# A minibinder against a response regulator receiver domain

The surface covered by the binder was a patch of leucine, isoleucine and proline side chains, spread over helices and adjoining loops and bordered by aspartates and lysines. It belonged to a response regulator receiver domain-containing protein from Bacteroidota.

Target sequence: MKKVLLIEDDAPLCLLLEKILKNTCEIFIINDGMEAWSWLTDGNTPDLIISDLKLPNLDGIELLENLSNSGLFTNIPVIVLSGYEDGSKRRRCLELGAFTYLLKPFDPQSLVTEVDRALAFRKENLLVN

Starting binder, 65 residues: NDEEEEEEEIEELFEELLEYIEEGDDLGAYRAAMRLYRLIKKISDPEKRKEFFEIMIALLEAMDQ

Predicted structure:
């Protein structure tokens, strides 16, 4: 089963996302951007990262910057979850390499669809090298 | 008042969530829960917000039972 790192500090949302995705992937939850970065740099490699933009200690845009600057994570797709409606944050995330950007509140089926797309993209990238 | 109306909508959504759970309609339940999440986040009283979230979580956990 594919492994997904969910970086989200809101516990009710974490549980809801875990339920929505229970038949799609295995979820590992970290509630802090710096802890998530440390987990990744400790050699843990998920198949997909789902990250909120608003996180304690290291926000989601800073996390994307770190990921884009590191060669170890270039093949891991990132889905961004955000409450920000303005397009400038969306454009910045996509420029930094985010696979897609979902505005909260999002439809549960849309989330499943984007996760499936991202995991398929990850598999294709690994096969091509 | 606005908060009283939101609490009434929350209660209606809890009834809808329970109904979806009883019907086995997971997608309907998740959609109701996402709407609940949005409304509960708007509640200014942190104790009431916590209580509503605990109810939502308990109902979602019951889906796996």
């Amino acid at each position: 089963m594919k492994k997904v790192l969910l970086i989200e500090d809101d516990a009710p949302l974490c549980l809801l996302l875990e339920k929505i995705l229970k038949n799609t992937c295995e979820i590992f939850i970290i509630n802090d951007g710096m802890e998530a970065w440390s987990w990744l740099t400790d050699g843990n490699t998920p198949d997909l990262i789902i990250s909120d933009l608003k996180l304690p200690n290291l926000d989601g845009i800073e996390l994307l910057e770190n990921l884009s600057n590191s060669g170890l994570f270039t093949n891991i797709p990132v889905i961004v979850l955000s409450g920000y409606e303005d397009g400038s944050k969306r454009r910045r995330c996509l420029e930094l390499g985010a696979f897609t950007y979902l505005l909260k509140p999002f439809d549960p089926q849309s989330l499943v669809t984007e996760v499936d797309r991202a995991l398929a993209f990850r598999k294709e990238n690994l096969l091509v090298n | 008042n606005d908060e009283e109306e939101e609490e009434e909508e929350i209660e209606e959504l809890f009834e809808e969530l329970l109904e979806y759970i009883e019907e086995g309609d997971d997608l309907g339940a998740y959609r109701a829960a996402m709407r609940l999440y949005r409304l509960i986040k708007k509640i200014s009283d942190p104790e009431k917000r916590k209580e509503f979230f605990e109810i939502m979580i308990a109902l979602l956990e019951a889906m796996d039972q």

The binder's second helix lay across target Leu16 and reached both Asp10 and the stretch from Pro105 to Pro108. Its third helix covered target Pro12, Leu15 and Leu16, and binder Asp64 paired with target Lys19 and Lys22.

However plausible, the structures and binding effects described here were computed, not measured. Each round tested a swap on the best design so far, called the current lead.

## Round 1: Tyr37Phe

Tyr37Phe amounted to a predicted downgrade in binding. On the binder's second helix, tyrosine had hydrogen-bonded to target Asp10 and rested against Asp10, Pro12 and Leu13. Phenylalanine, lacking the hydroxyl, lost the bond and the Pro12 contact. The missing bond probably mattered, although contacts also shifted around target Leu15 and Lys19. The starting design remained the current lead.

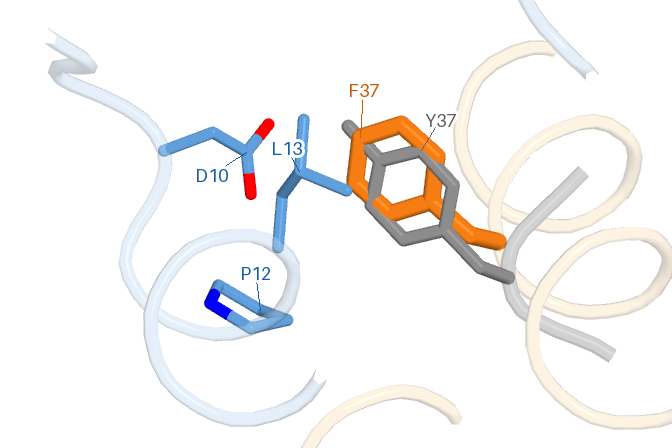
Tyr37Phe is shown with the old side chain in gray, the new one in orange, and target Asp10, Pro12 and Leu13 in blue. Here and below, any dashes link polar atoms that lie close in one sampled model; the text goes by what most predictions agree on, which may be fewer bonds.

## Round 2: Lys41Ile

With Lys41Ile on the binder, predicted affinity fell below that of the current lead. This second-helix lysine had formed a salt bridge with target Asp10, which the shorter, uncharged isoleucine only grazed. Losing the charge pair was the likely cost, and lysine stayed.

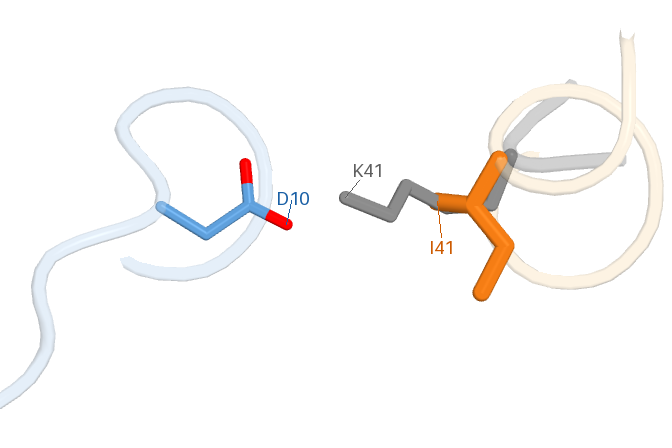
Lys41Ile is shown beside target Asp10.

## Round 3: Leu60Phe

For Leu60Phe, the predicted outcome was a large loss of affinity. Both side chains reached target Leu16 from the third helix, but with the ring present, binder Ile57 lost contact with target Pro12. The bulkier residue may have disturbed how the helix sat. Leucine was retained.

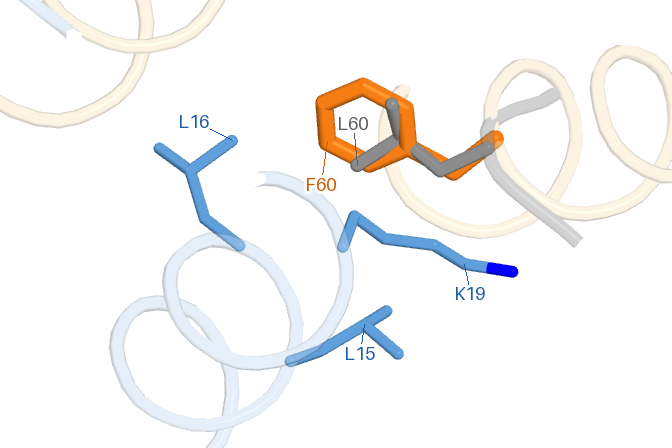
Leu60Phe is shown with target Leu15, Leu16 and Lys19.

## Round 4: Ala33Leu

The modelled interface with Ala33Leu was about as good as the current lead's. Either residue met target Leu16 from the second helix, and binder Leu60 picked up contacts with target Leu15 and Lys19. The extra packing brought no evident benefit, so alanine stayed.

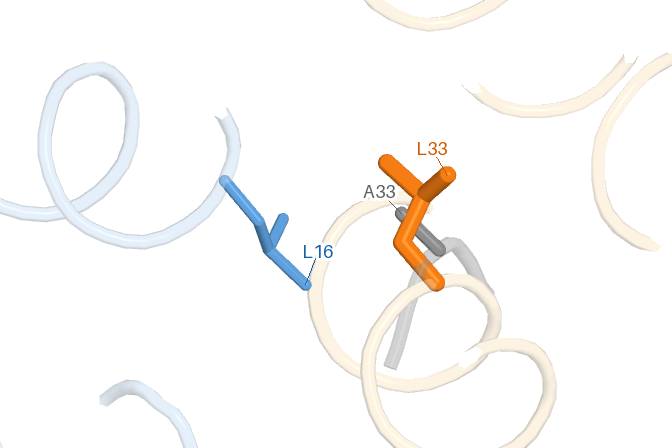
Ala33Leu is shown next to target Leu16.

## Round 5: Arg31Tyr

Arg31Tyr came out as a step down in computed binding. From the second helix, arginine had made a salt bridge with target Asp107 and leaned on Pro108. Tyrosine touched both and hydrogen-bonded to Asp107, but a neutral hydroxyl was apparently a poor substitute for the charge pair. The swap was dropped.

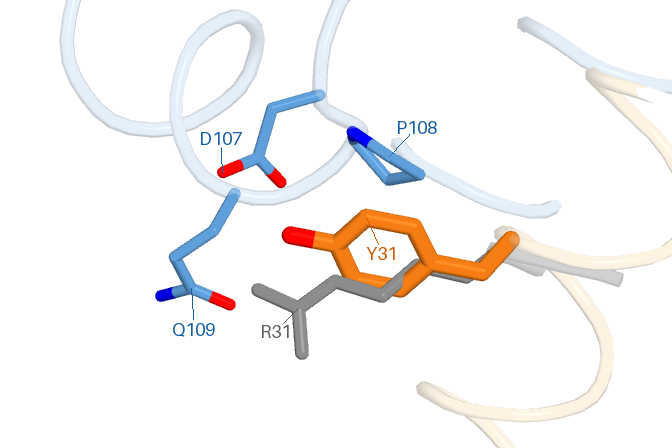
Arg31Tyr is shown with target Asp107, Pro108 and Gln109.

## Round 6: Tyr37Trp

The Tyr37Trp variant had higher predicted affinity than the current lead. Tryptophan, whose ring NH can donate a hydrogen bond, preserved the bond to target Asp10 and the packing against Asp10 and Leu13, while trading Pro12 for Lys104. Elsewhere, binder Met34 reached target Leu13, and the backbone of binder Leu60 bonded to target Lys19.

Set beside phenylalanine, which also gave up Pro12, this suggested that the position needed a donor and could use a broader ring. The variant became the current lead.

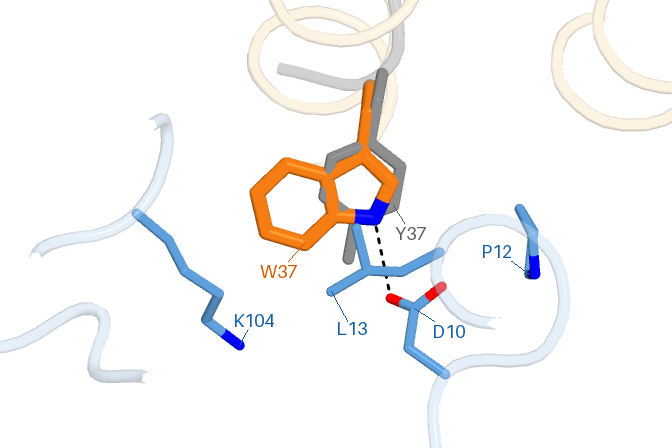
Tyr37Trp is shown among target Asp10, Pro12, Leu13 and Lys104.

## Round 7: Gly28Ser

The prediction for Gly28Ser was essentially unchanged affinity. Although the position lay on the second helix, neither glycine nor the small, polar serine made lasting contact with the target. Glycine was kept.

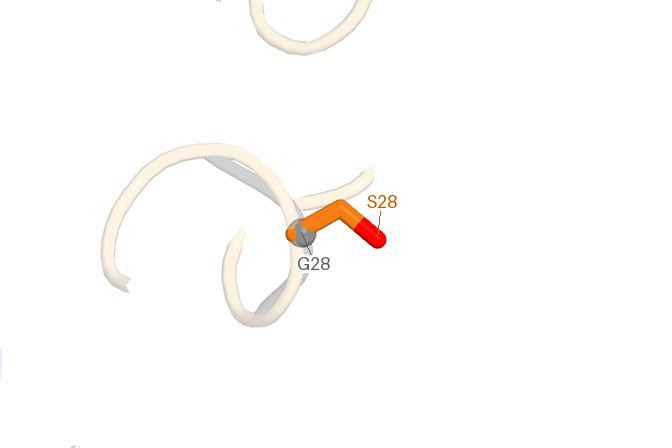
Gly28Ser is shown with no target residue close enough to draw.

## Round 8: Glu22Lys

Glu22Lys gave an interface expected to roughly equal the current lead's. The swap reversed a charge on the first helix, but neither side chain engaged the target steadily, which probably explained the indifference. Glutamate stayed.

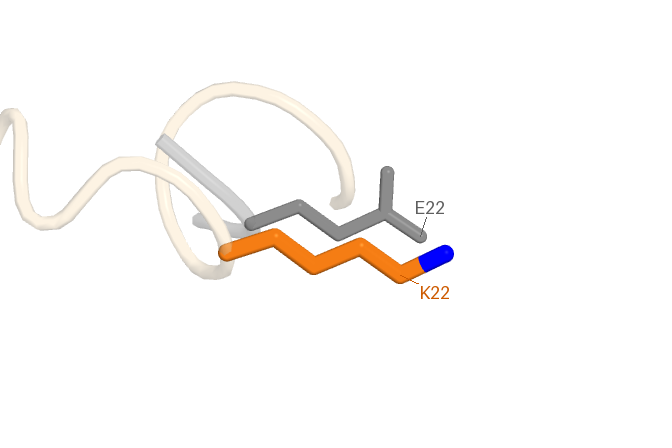
Glu22Lys is shown without target residues, as none lay nearby.

## Round 9: Leu18Glu

Leu18Glu counted as a neutral swap for predicted binding. A charged side chain replaced a hydrophobic one on the first helix, with no persistent target contact before or after. The result did not establish whether the binder's own stability would suffer, and the swap was not adopted.

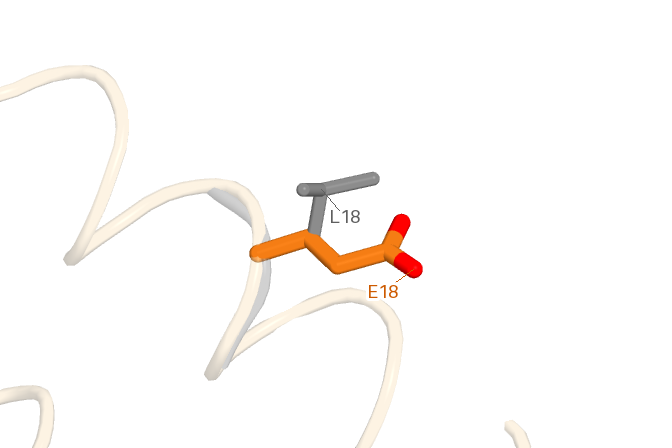
Leu18Glu is shown with no target residue in drawing range.

## Round 10: Arg31Trp

Placing Arg31Trp on the binder lowered predicted affinity relative to the current lead. Tryptophan spread over target Pro105, Phe106, Asp107 and Pro108 but gave up arginine's salt bridge to Asp107. Binder Tyr30 gained target Leu16, while binder Met34 lost target Pro108. Broader packing seemed unable to repay the lost charge pair, and arginine stayed.

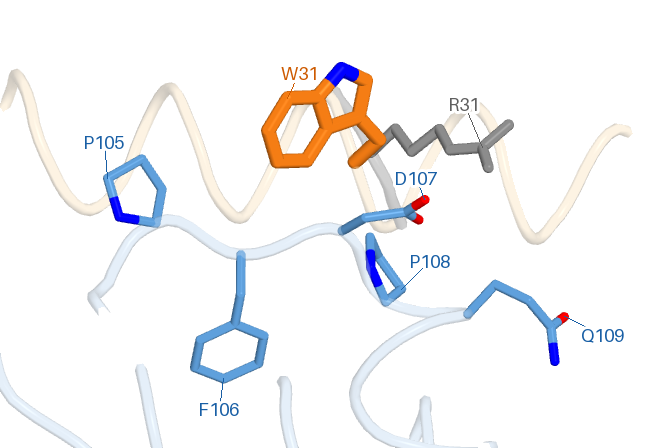
Arg31Trp is shown with target Pro105, Phe106, Asp107, Pro108 and Gln109.

## Round 11: Arg31Lys

For Arg31Lys, the computed result was a loss of affinity. Lysine kept the positive charge and the contact with target Pro108, yet formed no salt bridge to Asp107. Charge alone therefore seemed insufficient: the pairing probably relied on arginine's reach and its flat guanidinium group. The current lead stood.

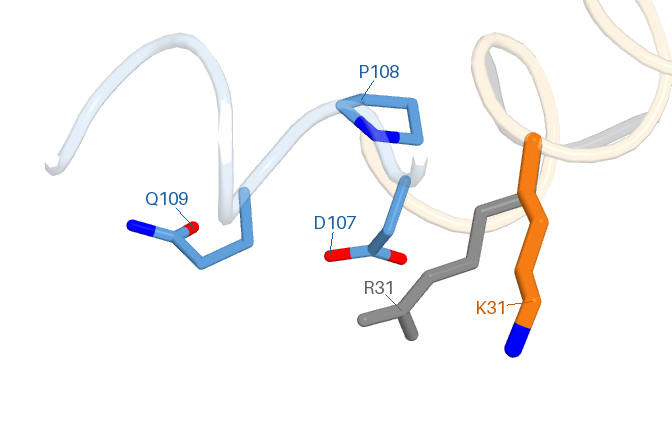
Arg31Lys is shown near target Asp107, Pro108 and Gln109.

## Round 12: Met34Pro

The interface with Met34Pro was predicted to be far worse than the current lead's. Methionine had nestled among target Leu13, Leu16, Pro105, Phe106 and Pro108. The proline variant could not be placed reliably on the target, so its contacts were unknown. Proline lacks a backbone NH and may have distorted the second helix as well as emptying this site. Methionine was retained.

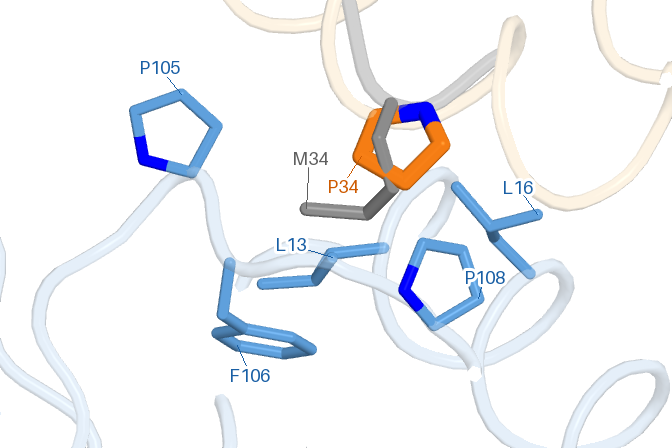
Met34Pro is shown overlaid on the earlier design's pose, with target Leu13, Leu16, Pro105, Phe106 and Pro108.

## Round 13: Ile57Val

Ile57Val was best read as neutral for modelled binding. Valine, a carbon smaller but similarly branched, maintained the third helix's contacts with target Pro12 and Leu15. The extra carbon appeared dispensable, but without a gain, isoleucine stayed.

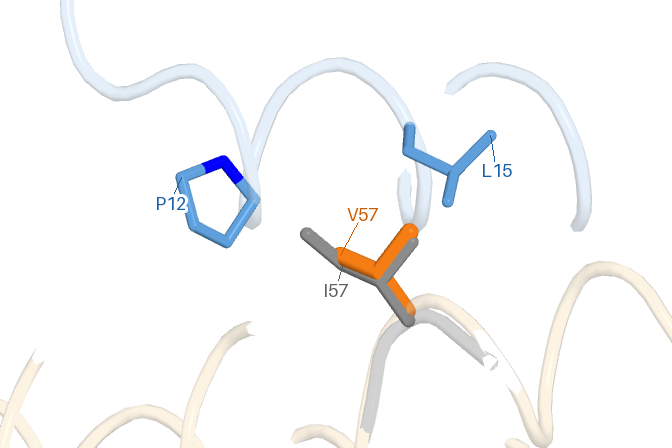
Ile57Val is shown against target Pro12 and Leu15.

## Round 14: Tyr30Phe

The Tyr30Phe variant roughly matched the current lead in predicted affinity. The second-helix ring still lay against target Lys19, Ile20 and Pro108, though the hydrogen bond to the Lys19 backbone disappeared. Unlike the bond from binder position 37, this one seemed to add little, perhaps because it merely replaced a bond to water. Tyrosine was kept.

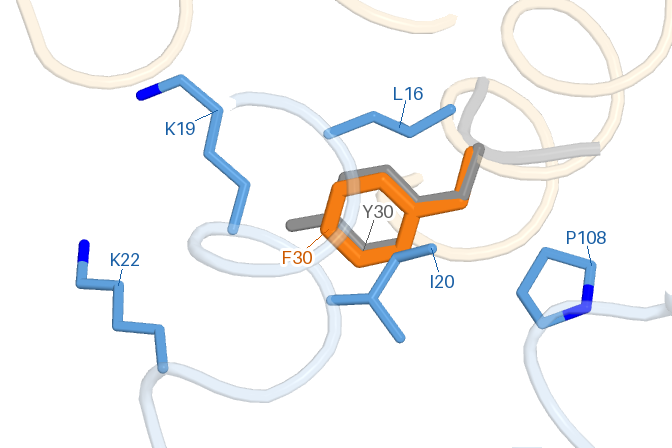
Tyr30Phe is shown with target Leu16, Lys19, Ile20, Lys22 and Pro108.

## Round 15: Met56Phe

For Met56Phe, the predicted outcome was a gain of affinity. From the third helix, methionine had only brushed target Pro12, whereas phenylalanine settled against both Pro12 and Leu16. The rigid ring plausibly covered hydrophobic surface that the flexible chain had left loosely packed. The swap joined Tyr37Trp in the current lead.

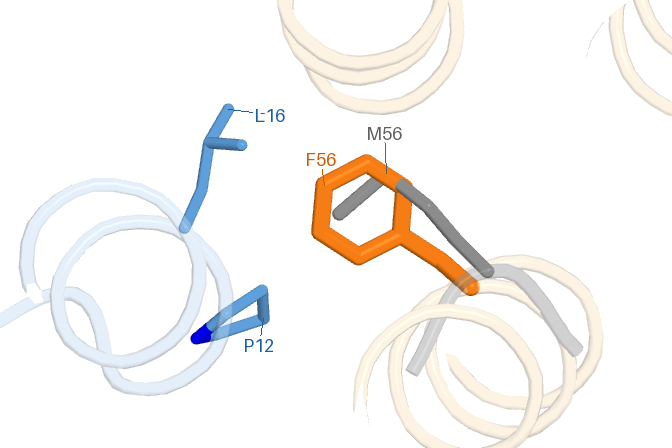
Met56Phe is shown beside target Pro12 and Leu16.

## Round 16: Lys41Arg

With Lys41Arg, the computed interface was about level with the current lead's. Arginine preserved the salt bridge to target Asp10. Together with the isoleucine result, this suggested that the charge pair mattered and that either basic residue could supply it. Lysine stayed.

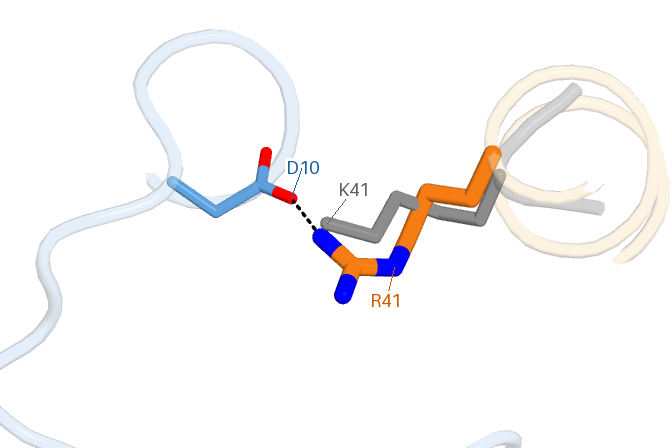
Lys41Arg is shown with target Asp10.

## Round 17: Lys50Ala

Lys50Ala amounted to a neutral change in predicted binding. Neither residue held a contact with the target from this third-helix position, so removing the long, charged chain apparently cost the interface nothing. The swap was not carried forward.

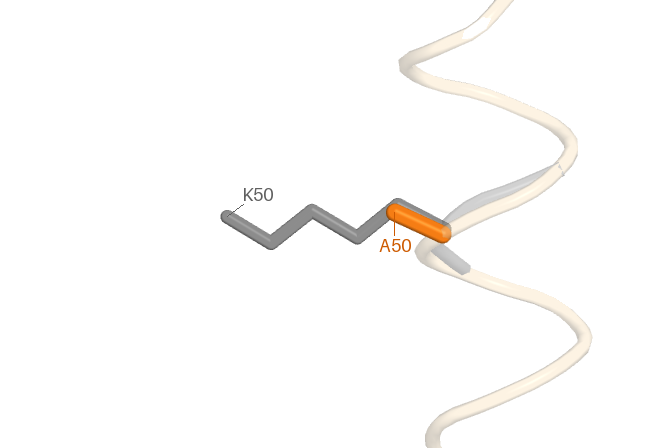
Lys50Ala is shown with no target residue near enough to include.

## Round 18: Met34Asn

With Met34Asn on the binder, predicted affinity dropped far below the current lead's. Asparagine touched target Phe106 and hydrogen-bonded to its backbone, but lost methionine's packing against Leu16, Pro105 and Pro108. A short, polar side chain seemed unable to fill this hydrophobic site, even with a new bond. Methionine stayed.

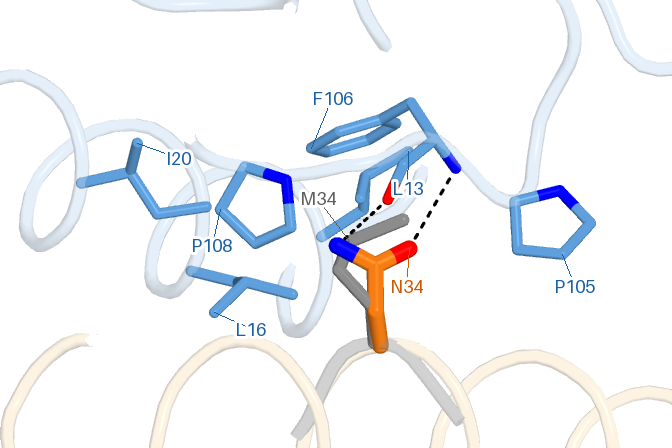
Met34Asn is shown among target Leu13, Leu16, Ile20, Pro105, Phe106 and Pro108.

## Round 19: Ala58Arg

The prediction for Ala58Arg was no appreciable change in affinity. Alanine had no stable target contact from this spot on the third helix, and the much longer arginine found none either. Alanine was retained.

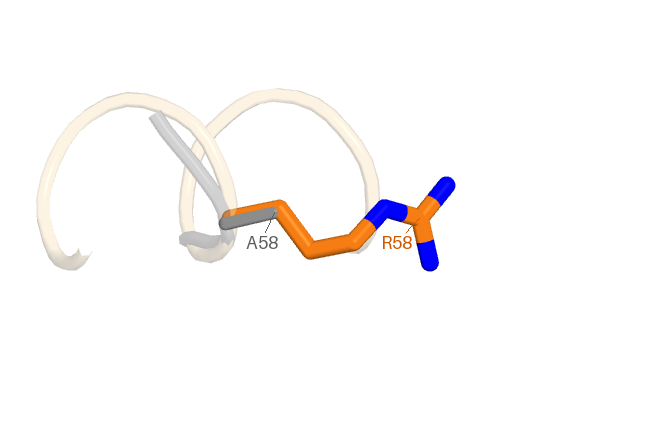
Ala58Arg is shown without target residues, none being close enough to draw.

## The design with Tyr37Trp + Met56Phe

The best design overall carried Tyr37Trp + Met56Phe. It was predicted to bind far better than the starting design, and its interface was modelled with confidence.

Final sequence: NDEEEEEEEIEELFEELLEYIEEGDDLGAYRAAMRLWRLIKKISDPEKRKEFFEIFIALLEAMDQ

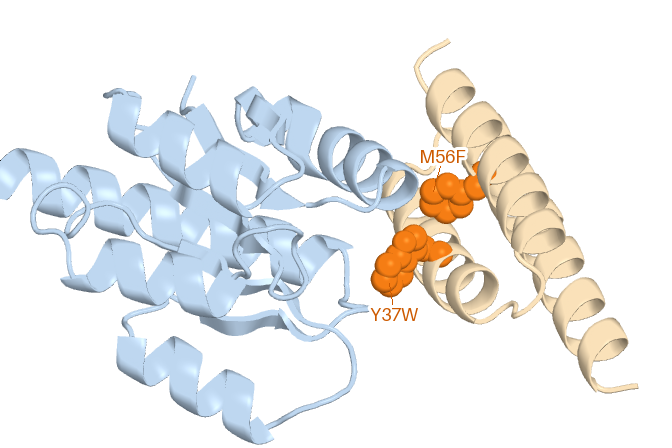
The whole final complex is shown with the target in pale blue, the binder in pale orange and the Tyr37Trp + Met56Phe side chains as orange spheres.

## What this target wanted from a binder

The predictions favored a closely fitted hydrophobic center. Binder Met34 supplied a long, nonpolar chain between target Leu16 and the Pro105 to Pro108 stretch, and both proline and asparagine were very costly there. On the binder's third helix, phenylalanine suited position 56, over target Pro12 and Leu16, but fared far worse than leucine at position 60. Binder position 57 accepted isoleucine or valine, position 33 alanine or leucine, and position 30 tyrosine or phenylalanine.

Around that center, the predictions favored specific partners for the target's aspartates. Target Asp10 was best served by a large aromatic hydrogen-bond donor, tryptophan, at binder position 37, with lysine or arginine at position 41. Target Asp107 called for arginine at binder position 31, where even lysine fell short.

Swaps away from the interface, at binder positions 18, 22, 28, 50 and 58, made little predicted difference. The changes to avoid were those that broke the salt bridges to these aspartates, removed the donor at position 37, put a ring at position 60 or gave up the hydrophobic packing at position 34.